This site mixes greasy and charged chemistry at close quarters. On a mostly helical face of poly(3-hydroxyalkanoate) depolymerase from Bacillales, isoleucine, alanine and valine side chains lie among aspartates, arginines and serines. A binder has to cover nonpolar surface without stranding the polar groups next to it.

Target sequence, possibly a single domain of the protein: MNRQEITAVIIKNLYEIVPELEGRELRPEDRLSDLGLNSIDRADLISMVMEDLSLLQNQRSQFVGMSSIGELADGFLGKL

Starting design, a 73-residue helical minibinder: SRRRRAAREAQDREDADRLLRQMDRMDESGSEESARDIIEFVRAIIESLDDPEDKAVKEEALQEWEERRAARQ

The two are predicted to dock like this:
């Protein structure tokens, strides 16, 4: 998978967690806090994307410091 | 105001309950390795927070989850 494909998985899960984002164009530069995610939403996002990418053998804590869609995508890409 | 404080406290309790359910969902396997990963994850999230009251609520939820999980052995 490439960065764009991983970004699409992140965005899919963002719409599930924060349905109010539907209709908004989400970009790699968008910060999760600016999209309305609290810490619990962020935990959901990380876990759900890791499941979709079959990364759950990795420690979830590695991704807590990543604040934007693009940072998450780069982090997940590095583990594939 | 008292109304604003009560609304915040209600939100904190709801967030804690949601966190407990989320940790249970993550621990479907029930393995010790899974539990360690979940604990590290939640602790990292708590350390990233700025508000000490918010931290305290989530720390209590994490401790509650650990106790409940140990009892389910």
């Amino acid at each position: 998978m490439n960065r764009q494909e991983i970004t699409a998985v992140i965005i899919k899960n963002l719409y599930e967690i924060v349905p109010e984002l539907e209709g908004r164009e989400l970009r790699p530069e968008d910060r999760l806090s600016d999209l309305g995610l609290n810490s619990i939403d962020r935990a959901d996002l990380i876990s759900m994307v890791m499941e979709d990418l079959s990364l759950l053998q990795n420690q979830r804590s590695q991704f807590v410091g990543m604040s934007s869609i693009g940072e998450l995508a780069d982090g997940f890409l590095g583990k594939l | 105001s008292r109304r604003r404080r009560a609304a915040r406290e209600a939100q904190d309790r709801e967030d804690a309950d949601r966190l407990l359910r989320q940790m249970d969902r993550m621990d479907e396997s029930g393995s010790e390795e899974s539990a360690r990963d979940i604990i590290e994850f939640v602790r990292a999230i708590i350390e990233s927070l700025d508000d000490p009251e918010d931290k305290a609520v989530k720390e209590e939820a994490l401790q509650e989850w650990e106790e409940r999980r140990a009892a389910r052995q």

All structures and binding effects here are computed, not measured. Each round makes one or more swaps in the current lead, the best design so far. Target residues are always labelled as such; all others belong to the binder.

## Round 1

The swaps are D15->Y, E40->P, A44->S and K58->V. D15 grazes target N38 and I40, E40 hydrogen-bonds to target Q59, A44 rests on target V64, and K58, in helix 3, lies against target I40.

Swapped into the current lead, these changes severely impair predicted binding. No reliable pose emerges. Proline may disrupt helix 2, but its effect cannot be separated from the others.

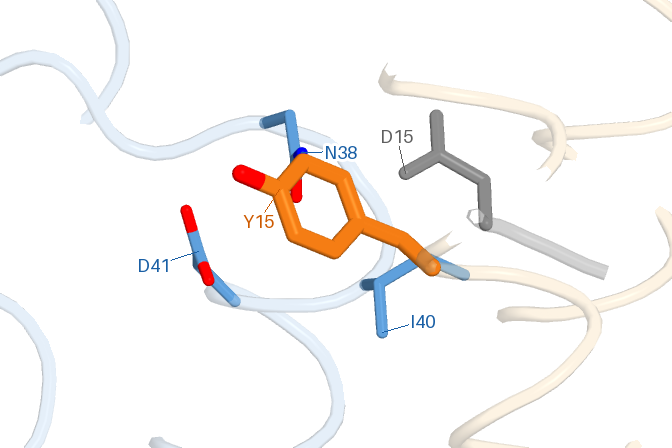
D15->Y laid onto the earlier pose near target N38, I40 and D41, with the old side chain gray, the new one orange and target residues blue. In every panel, a dashed line is a polar contact in that particular model; the description keeps to bonds found in a majority of the models.

## Round 2

This round combines D15->N, D37->N, F41->Y and I45->N. D15 skims target N38 and I40, while D37 holds target R60 by a salt bridge and a backbone hydrogen bond. F41 nestles among target A43, I46, R60 and V64, and I45 covers target A43 and V64.

The set probably weakens modelled binding greatly. The binder cannot be placed with confidence, perhaps because a nonpolar patch turns more polar just as a charge pair is lost.

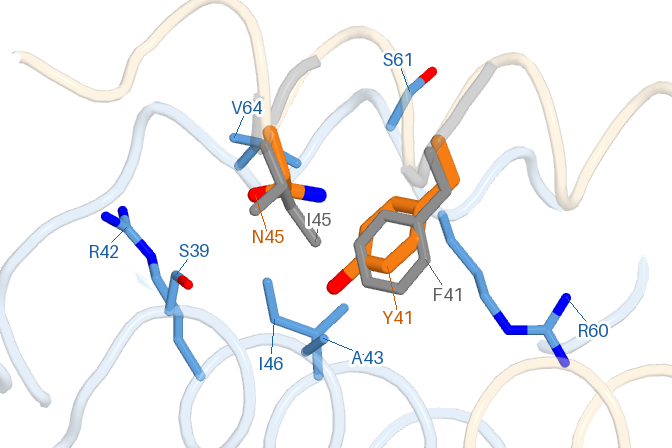
F41->Y and I45->N laid onto the earlier pose, near target A43, I46, R60 and V64.

## Round 3

Next come R18->M, R25->I, D37->L and I38->M. R18 lies on target I40 and pairs with target D41 and D44. R25 pairs with target D44, D37 with target R60, and I38 has no steady partner.

The combination is likely, relative to the current lead, very detrimental to predicted binding. The pose is uncertain. Nonpolar side chains cannot form the former salt bridges, a plausible cause.

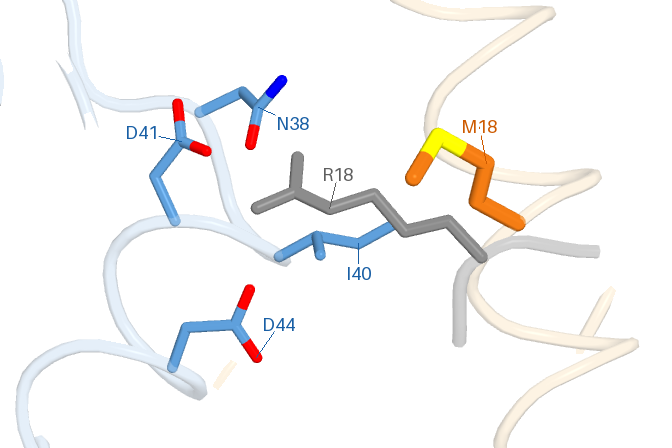
R18->M beside target N38, I40, D41 and D44.

## Round 4

F41->K alone replaces the helix 2 ring that sits against target A43, I46, R60 and V64.

Swapped into the current lead, it sharply reduces computed binding. No dependable pose remains. Lysine presumably lacks the ring's broad packing surface, and it would bring a positive charge close to target R60.

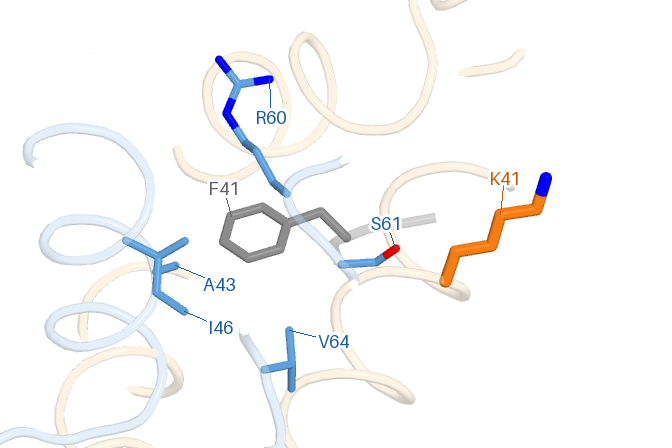
F41->K laid onto the earlier pose, among target A43, I46, R60 and V64.

## Round 5

The swaps are R18->Y, Q22->L, F41->Y and L49->H. R18 bridges to target D41 and D44. Q22 touches target A43 and hydrogen-bonds to target D44 and the target I40 backbone. F41 occupies its nonpolar patch, and L49 grazes target S39.

Together they probably impair predicted binding. Y18 retains target I40 and hydrogen-bonds to target D44, L22 meets target A43 and D44, and Y41 adds a hydrogen bond to the target A43 backbone. H49 stays marginal, while I45 reaches target S39. Losing the R18 salt bridges may outweigh these gains.

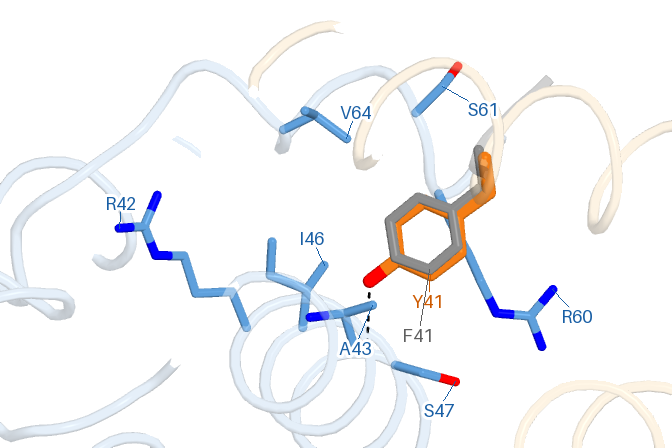
F41->Y with target A43, I46, R60 and V64.

## Round 6

D15->Y, M26->W, E40->S and A44->V arrive together. D15 brushes target N38 and I40, M26 leans on target R60, E40 bonds to target Q59, and A44 faces target V64.

The group is likely, relative to the current lead, highly detrimental to modelled binding. There is no trustworthy pose to inspect. Crowding is possible, since all but the serine add bulk.

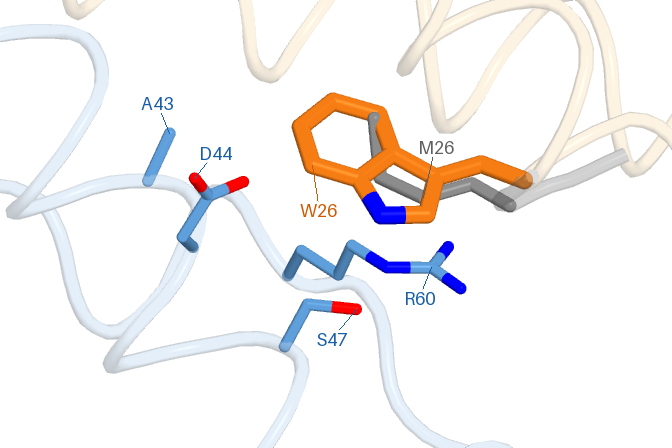
M26->W near target A43, D44, S47 and R60.

## Round 7

This round makes L19->V, Q22->R, F41->L and L49->I. L19 and L49 only skim target I40 and S39, respectively. Q22 engages target I40, A43 and D44, and F41 covers the patch around target I46.

Swapped into the current lead, the changes greatly impair predicted binding. Placement is unreliable. Losing the aromatic ring is a reasonable suspect given round 4, though it is not isolated here.

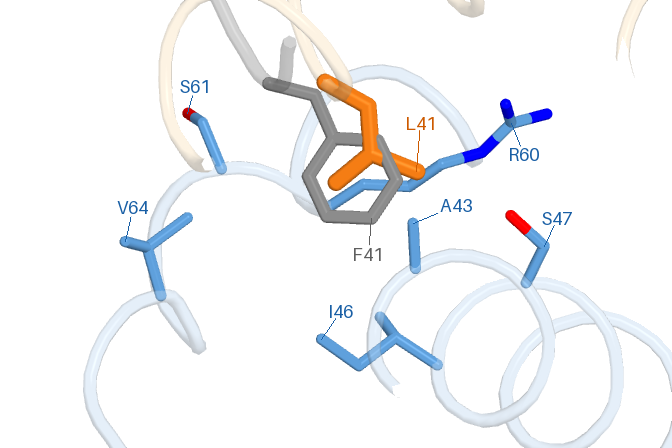
F41->L against target A43, I46, R60 and V64.

## Round 8

Q22->N shortens the helix 1 amide that touches target A43 and hydrogen-bonds to target D44 and the target I40 backbone.

It probably makes little difference to computed binding, and Q22 stays. N22 keeps only the bond to target D44, and R25 loses its salt bridge to that residue. The lost contacts seem to contribute little on balance.

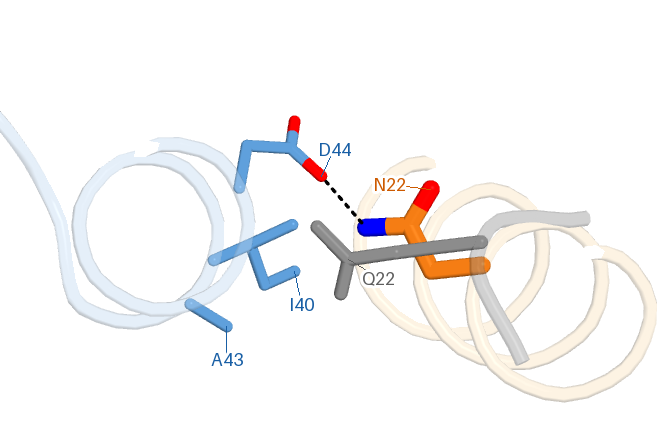
Q22->N beside target I40, A43 and D44.

## Round 9

M26->L changes the helix 1 residue lying against target R60.

It is likely, relative to the current lead, detrimental to predicted binding. L26 still meets target R60, so the contacts do not explain the decline.

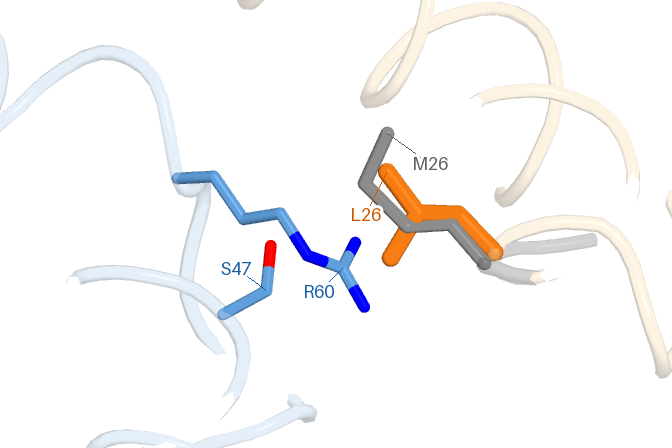
M26->L with target S47 and R60.

## Round 10

E40->K reverses the charge of the helix 2 residue that hydrogen-bonds to target Q59.

Swapped into the current lead, it impairs modelled binding. K40 rests on target S61 without a hydrogen bond, and I45 gains target S39. The missing bond, or positive charge in the neighbourhood of target R60, may be responsible.

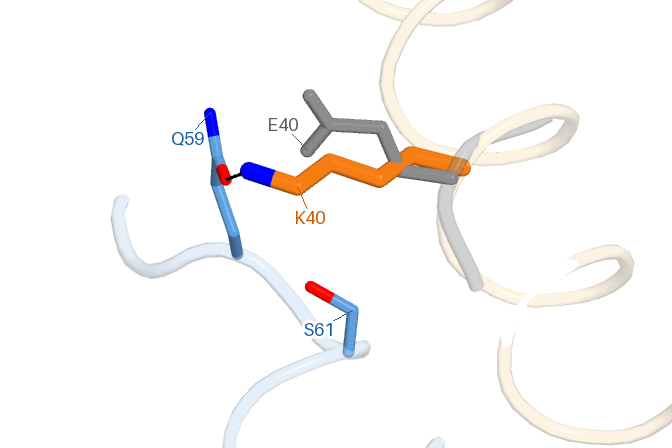
E40->K near target Q59 and S61.

## Round 11

L19->V trims a helix 1 residue that scarcely reaches target I40.

It probably weakens predicted binding. V19 actually makes fuller contact with target I40 and I45 gains target S39, but E40 loses its bond to target Q59. Valine branches at the beta carbon, which may suit the helix less well.

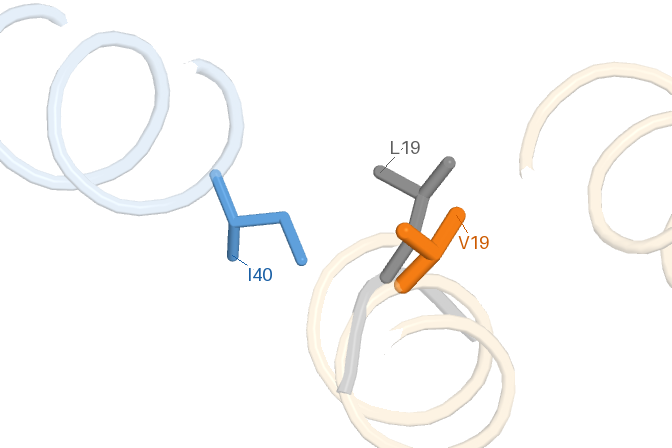
L19->V next to target I40.

## Round 12

The swaps are R18->I, L19->K, M26->W and E40->N. R18 pairs with target D41 and D44, L19 grazes target I40, M26 contacts target R60, and E40 bonds to target Q59.

They are likely, relative to the current lead, very harmful to computed binding. No convincing pose forms. Lost salt bridges, a charge beside target I40 and the bulky tryptophan could all contribute.

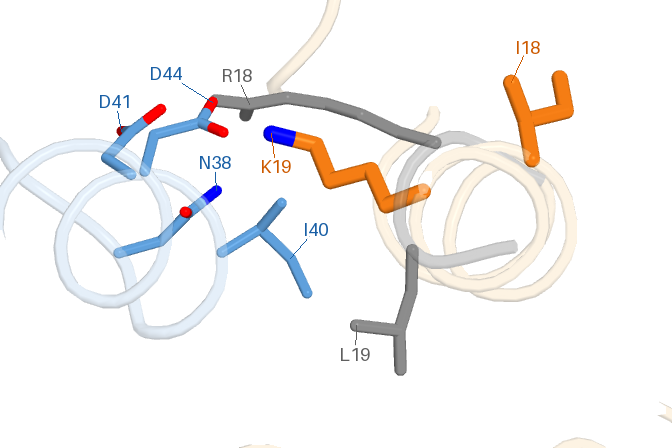
R18->I and L19->K laid onto the earlier pose, near target N38, I40, D41 and D44.

## Round 13

L49->I moves the branch point of a residue in the loop after helix 2, where leucine just brushes target S39.

Swapped into the current lead, it boosts predicted binding and is carried forward. I49 and I45 both settle against target S39. D15 gains a hydrogen bond to target N38, and E40 switches its bond from target Q59 to target S61. A better fit at the loop may subtly reseat the binder. The same swap appears in round 7, where its companions presumably mask any benefit.

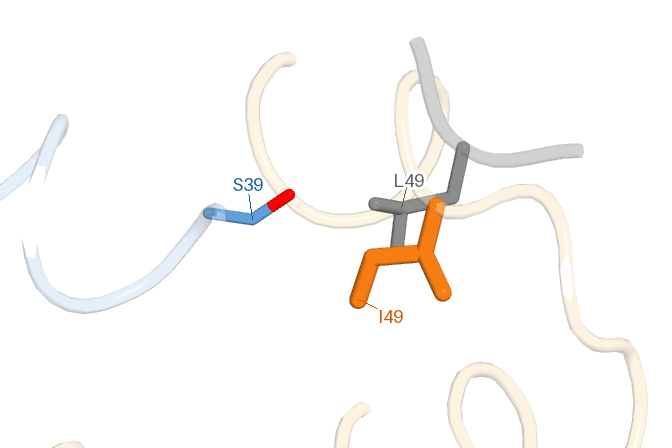
L49->I beside target S39.

## Round 14

On the I49 background come L19->I, M26->L, E40->R and K58->W. L19 and K58 lie against target I40, M26 against target R60, and E40 bonds to target S61.

The set probably impairs modelled binding severely, leaving no credible pose. A positive residue at position 40 echoes round 10, but the blame cannot be divided.

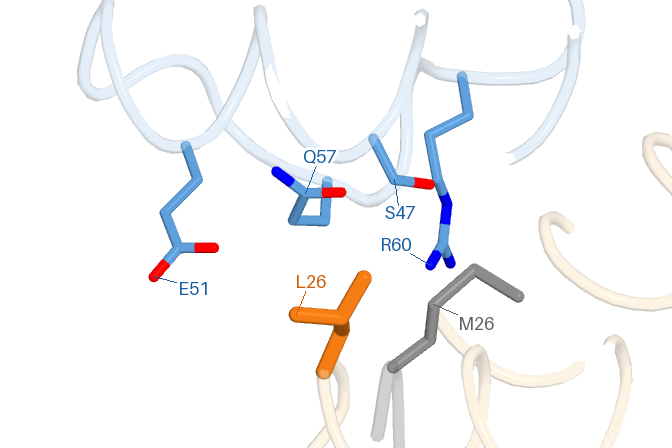
M26->L near target S47, E51, Q57 and R60.

## Round 15

I45->T puts a smaller, more polar side chain where helix 2 covers target S39, A43 and V64.

It is likely, relative to the current lead, about neutral for predicted binding, and I45 stays. T45 keeps target S39 and A43 but releases target V64. R18 and Q22 lose contacts with target I40, while Q22 gains target A43. Threonine's similar branching may preserve enough of the fit.

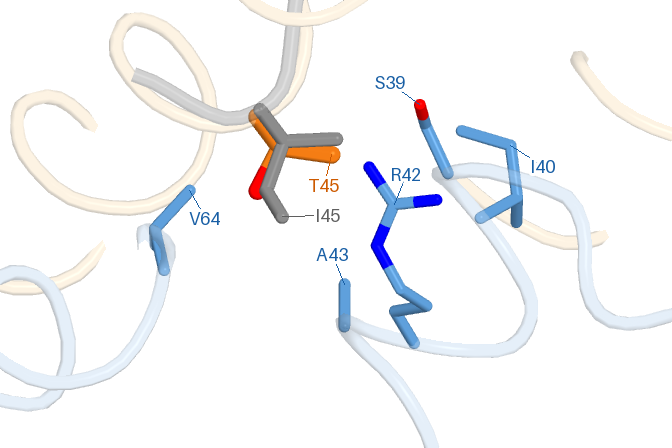
I45->T among target S39, A43 and V64.

## Round 16

This round combines D17->R, Q22->L, M26->L and D37->S. D17 has no steady target contact. Q22 bonds to the target I40 backbone and touches target D44, M26 leans on target R60, and D37 holds target R60 by a salt bridge and a backbone hydrogen bond.

The set probably improves computed binding, and all four swaps enter the current lead. L22 sits on target A43, L26 keeps target R60, and S37 hydrogen-bonds to the target Q57 backbone while touching target N58. R17 has no steady partner.

Nonpolar packing at position 22 and the new backbone bond may repay the lost salt bridge, but no swap earns individual credit. M26->L alone is unfavorable in round 9, so it is either offset here or behaves differently in this context.

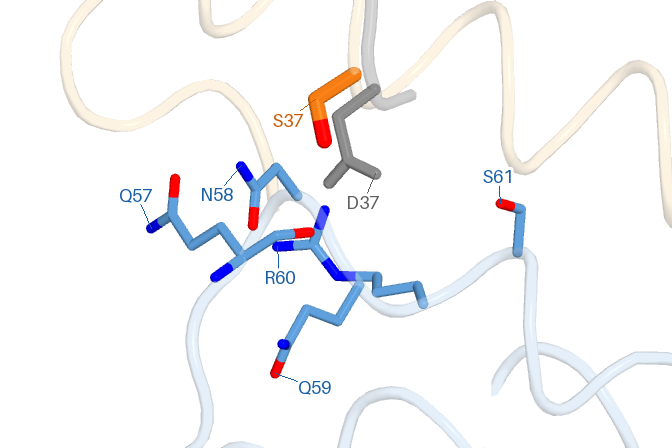
D37->S alongside target Q57, N58 and R60.

## Round 17

The swaps are R18->V, L26->D, F41->Y and A44->Y. R18 engages target I40, D41 and D44, L26 touches target R60, and F41 and A44 share the patch around target V64.

They are likely, relative to the current lead, strongly detrimental to predicted binding. The pose is unresolved. Valine cannot make salt bridges, and neighbouring tyrosines may overfill the helix 2 face.

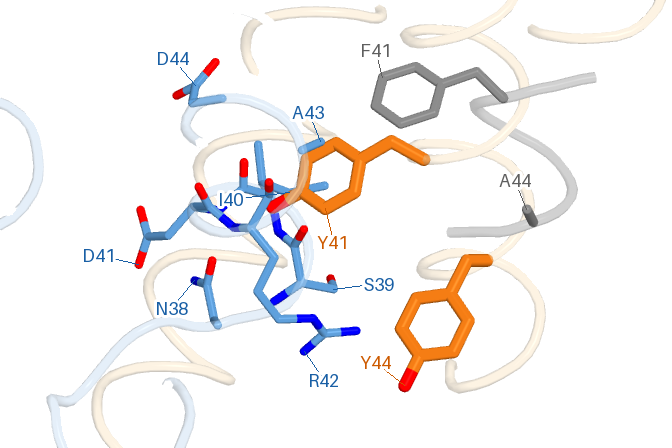
F41->Y and A44->Y laid onto the earlier pose, with target N38 through D44.

## Round 18

L19->I reshapes the helix 1 side chain resting on target I40.

Swapped into the current lead, it impairs modelled binding. I19 keeps target I40, but D15 loses its bond to target N38, L22 leaves target A43, and S37 leaves target N58. As with valine, beta branching may disturb how helix 1 sits.

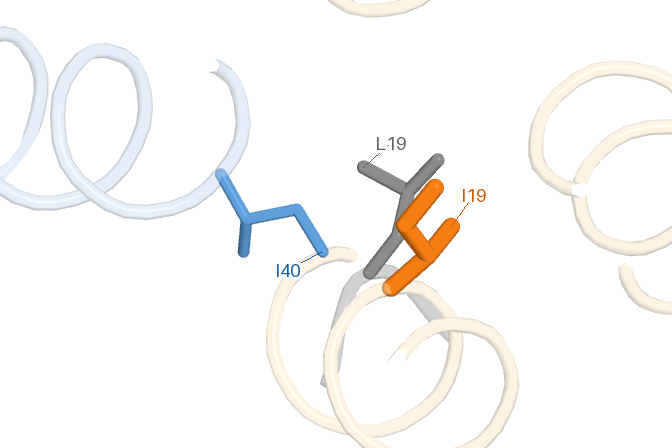
L19->I next to target I40.

## Round 19

L26->Y introduces an aromatic ring where leucine lies against target R60.

It probably causes a large loss of predicted binding. The binder adopts a different pose, in which Y26 has no steady target contact. The ring may be too bulky, consistent with the tryptophan-containing sets in rounds 6 and 12.

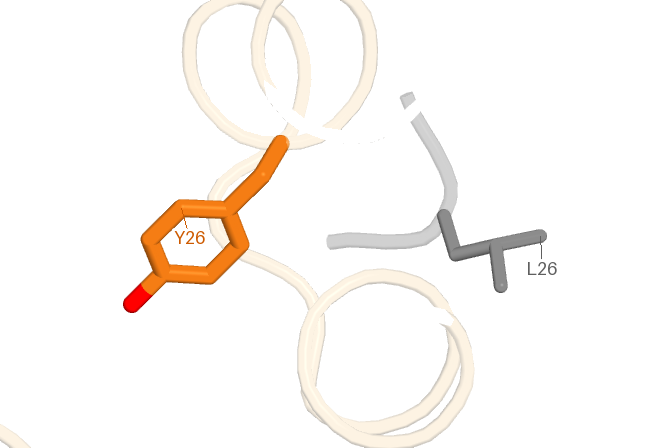
L26->Y, with the earlier binder laid onto the variant's pose.

## The resulting design

The best design comes from round 16 and carries D17->R, Q22->L, M26->L, D37->S and L49->I. It is predicted to bind far better than the start, with a confidently modelled interface.

Final sequence: SRRRRAAREAQDREDARRLLRLMDRLDESGSEESARSIIEFVRAIIESIDDPEDKAVKEEALQEWEERRAARQ

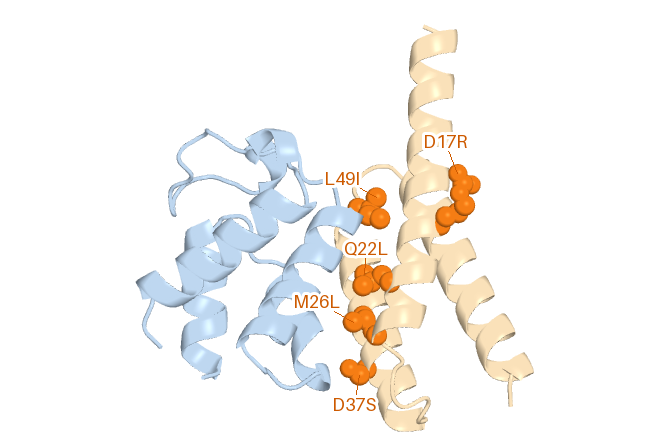
The whole final complex, with the target pale blue, the binder pale orange and side chains that differ from the start as orange spheres.

## What this target wants

The predictions favor a nonpolar centre with polar partners around it. On helix 2, F41 covers target A43, I46, R60 and V64, flanked by small A44 and by I45, which tolerates threonine. In the following loop, isoleucine at 49 suits target S39 better than leucine. On helix 1 the preference reverses: leucine at 19 beats isoleucine and valine against target I40, which K58 also covers. Position 22 accepts an amide or, in the final combination, leucine, while 26 suits a nonaromatic, nonpolar side chain against target R60.

Around the rim, the favored design pairs R18 with target D41 and D44, and R25, apparently less critically, with target D44. Hydrogen bonds link D15 to target N38, S37 to the target Q57 backbone, E40 to target S61 and S48 to target R42.

Single-swap predictions argue against lysine at 40 or 41, tyrosine at 26 and beta branching at 19. Replacing R18, enlarging A44, or using tyrosine or leucine at 41 also looks unfavorable, though that evidence comes only from combined swaps.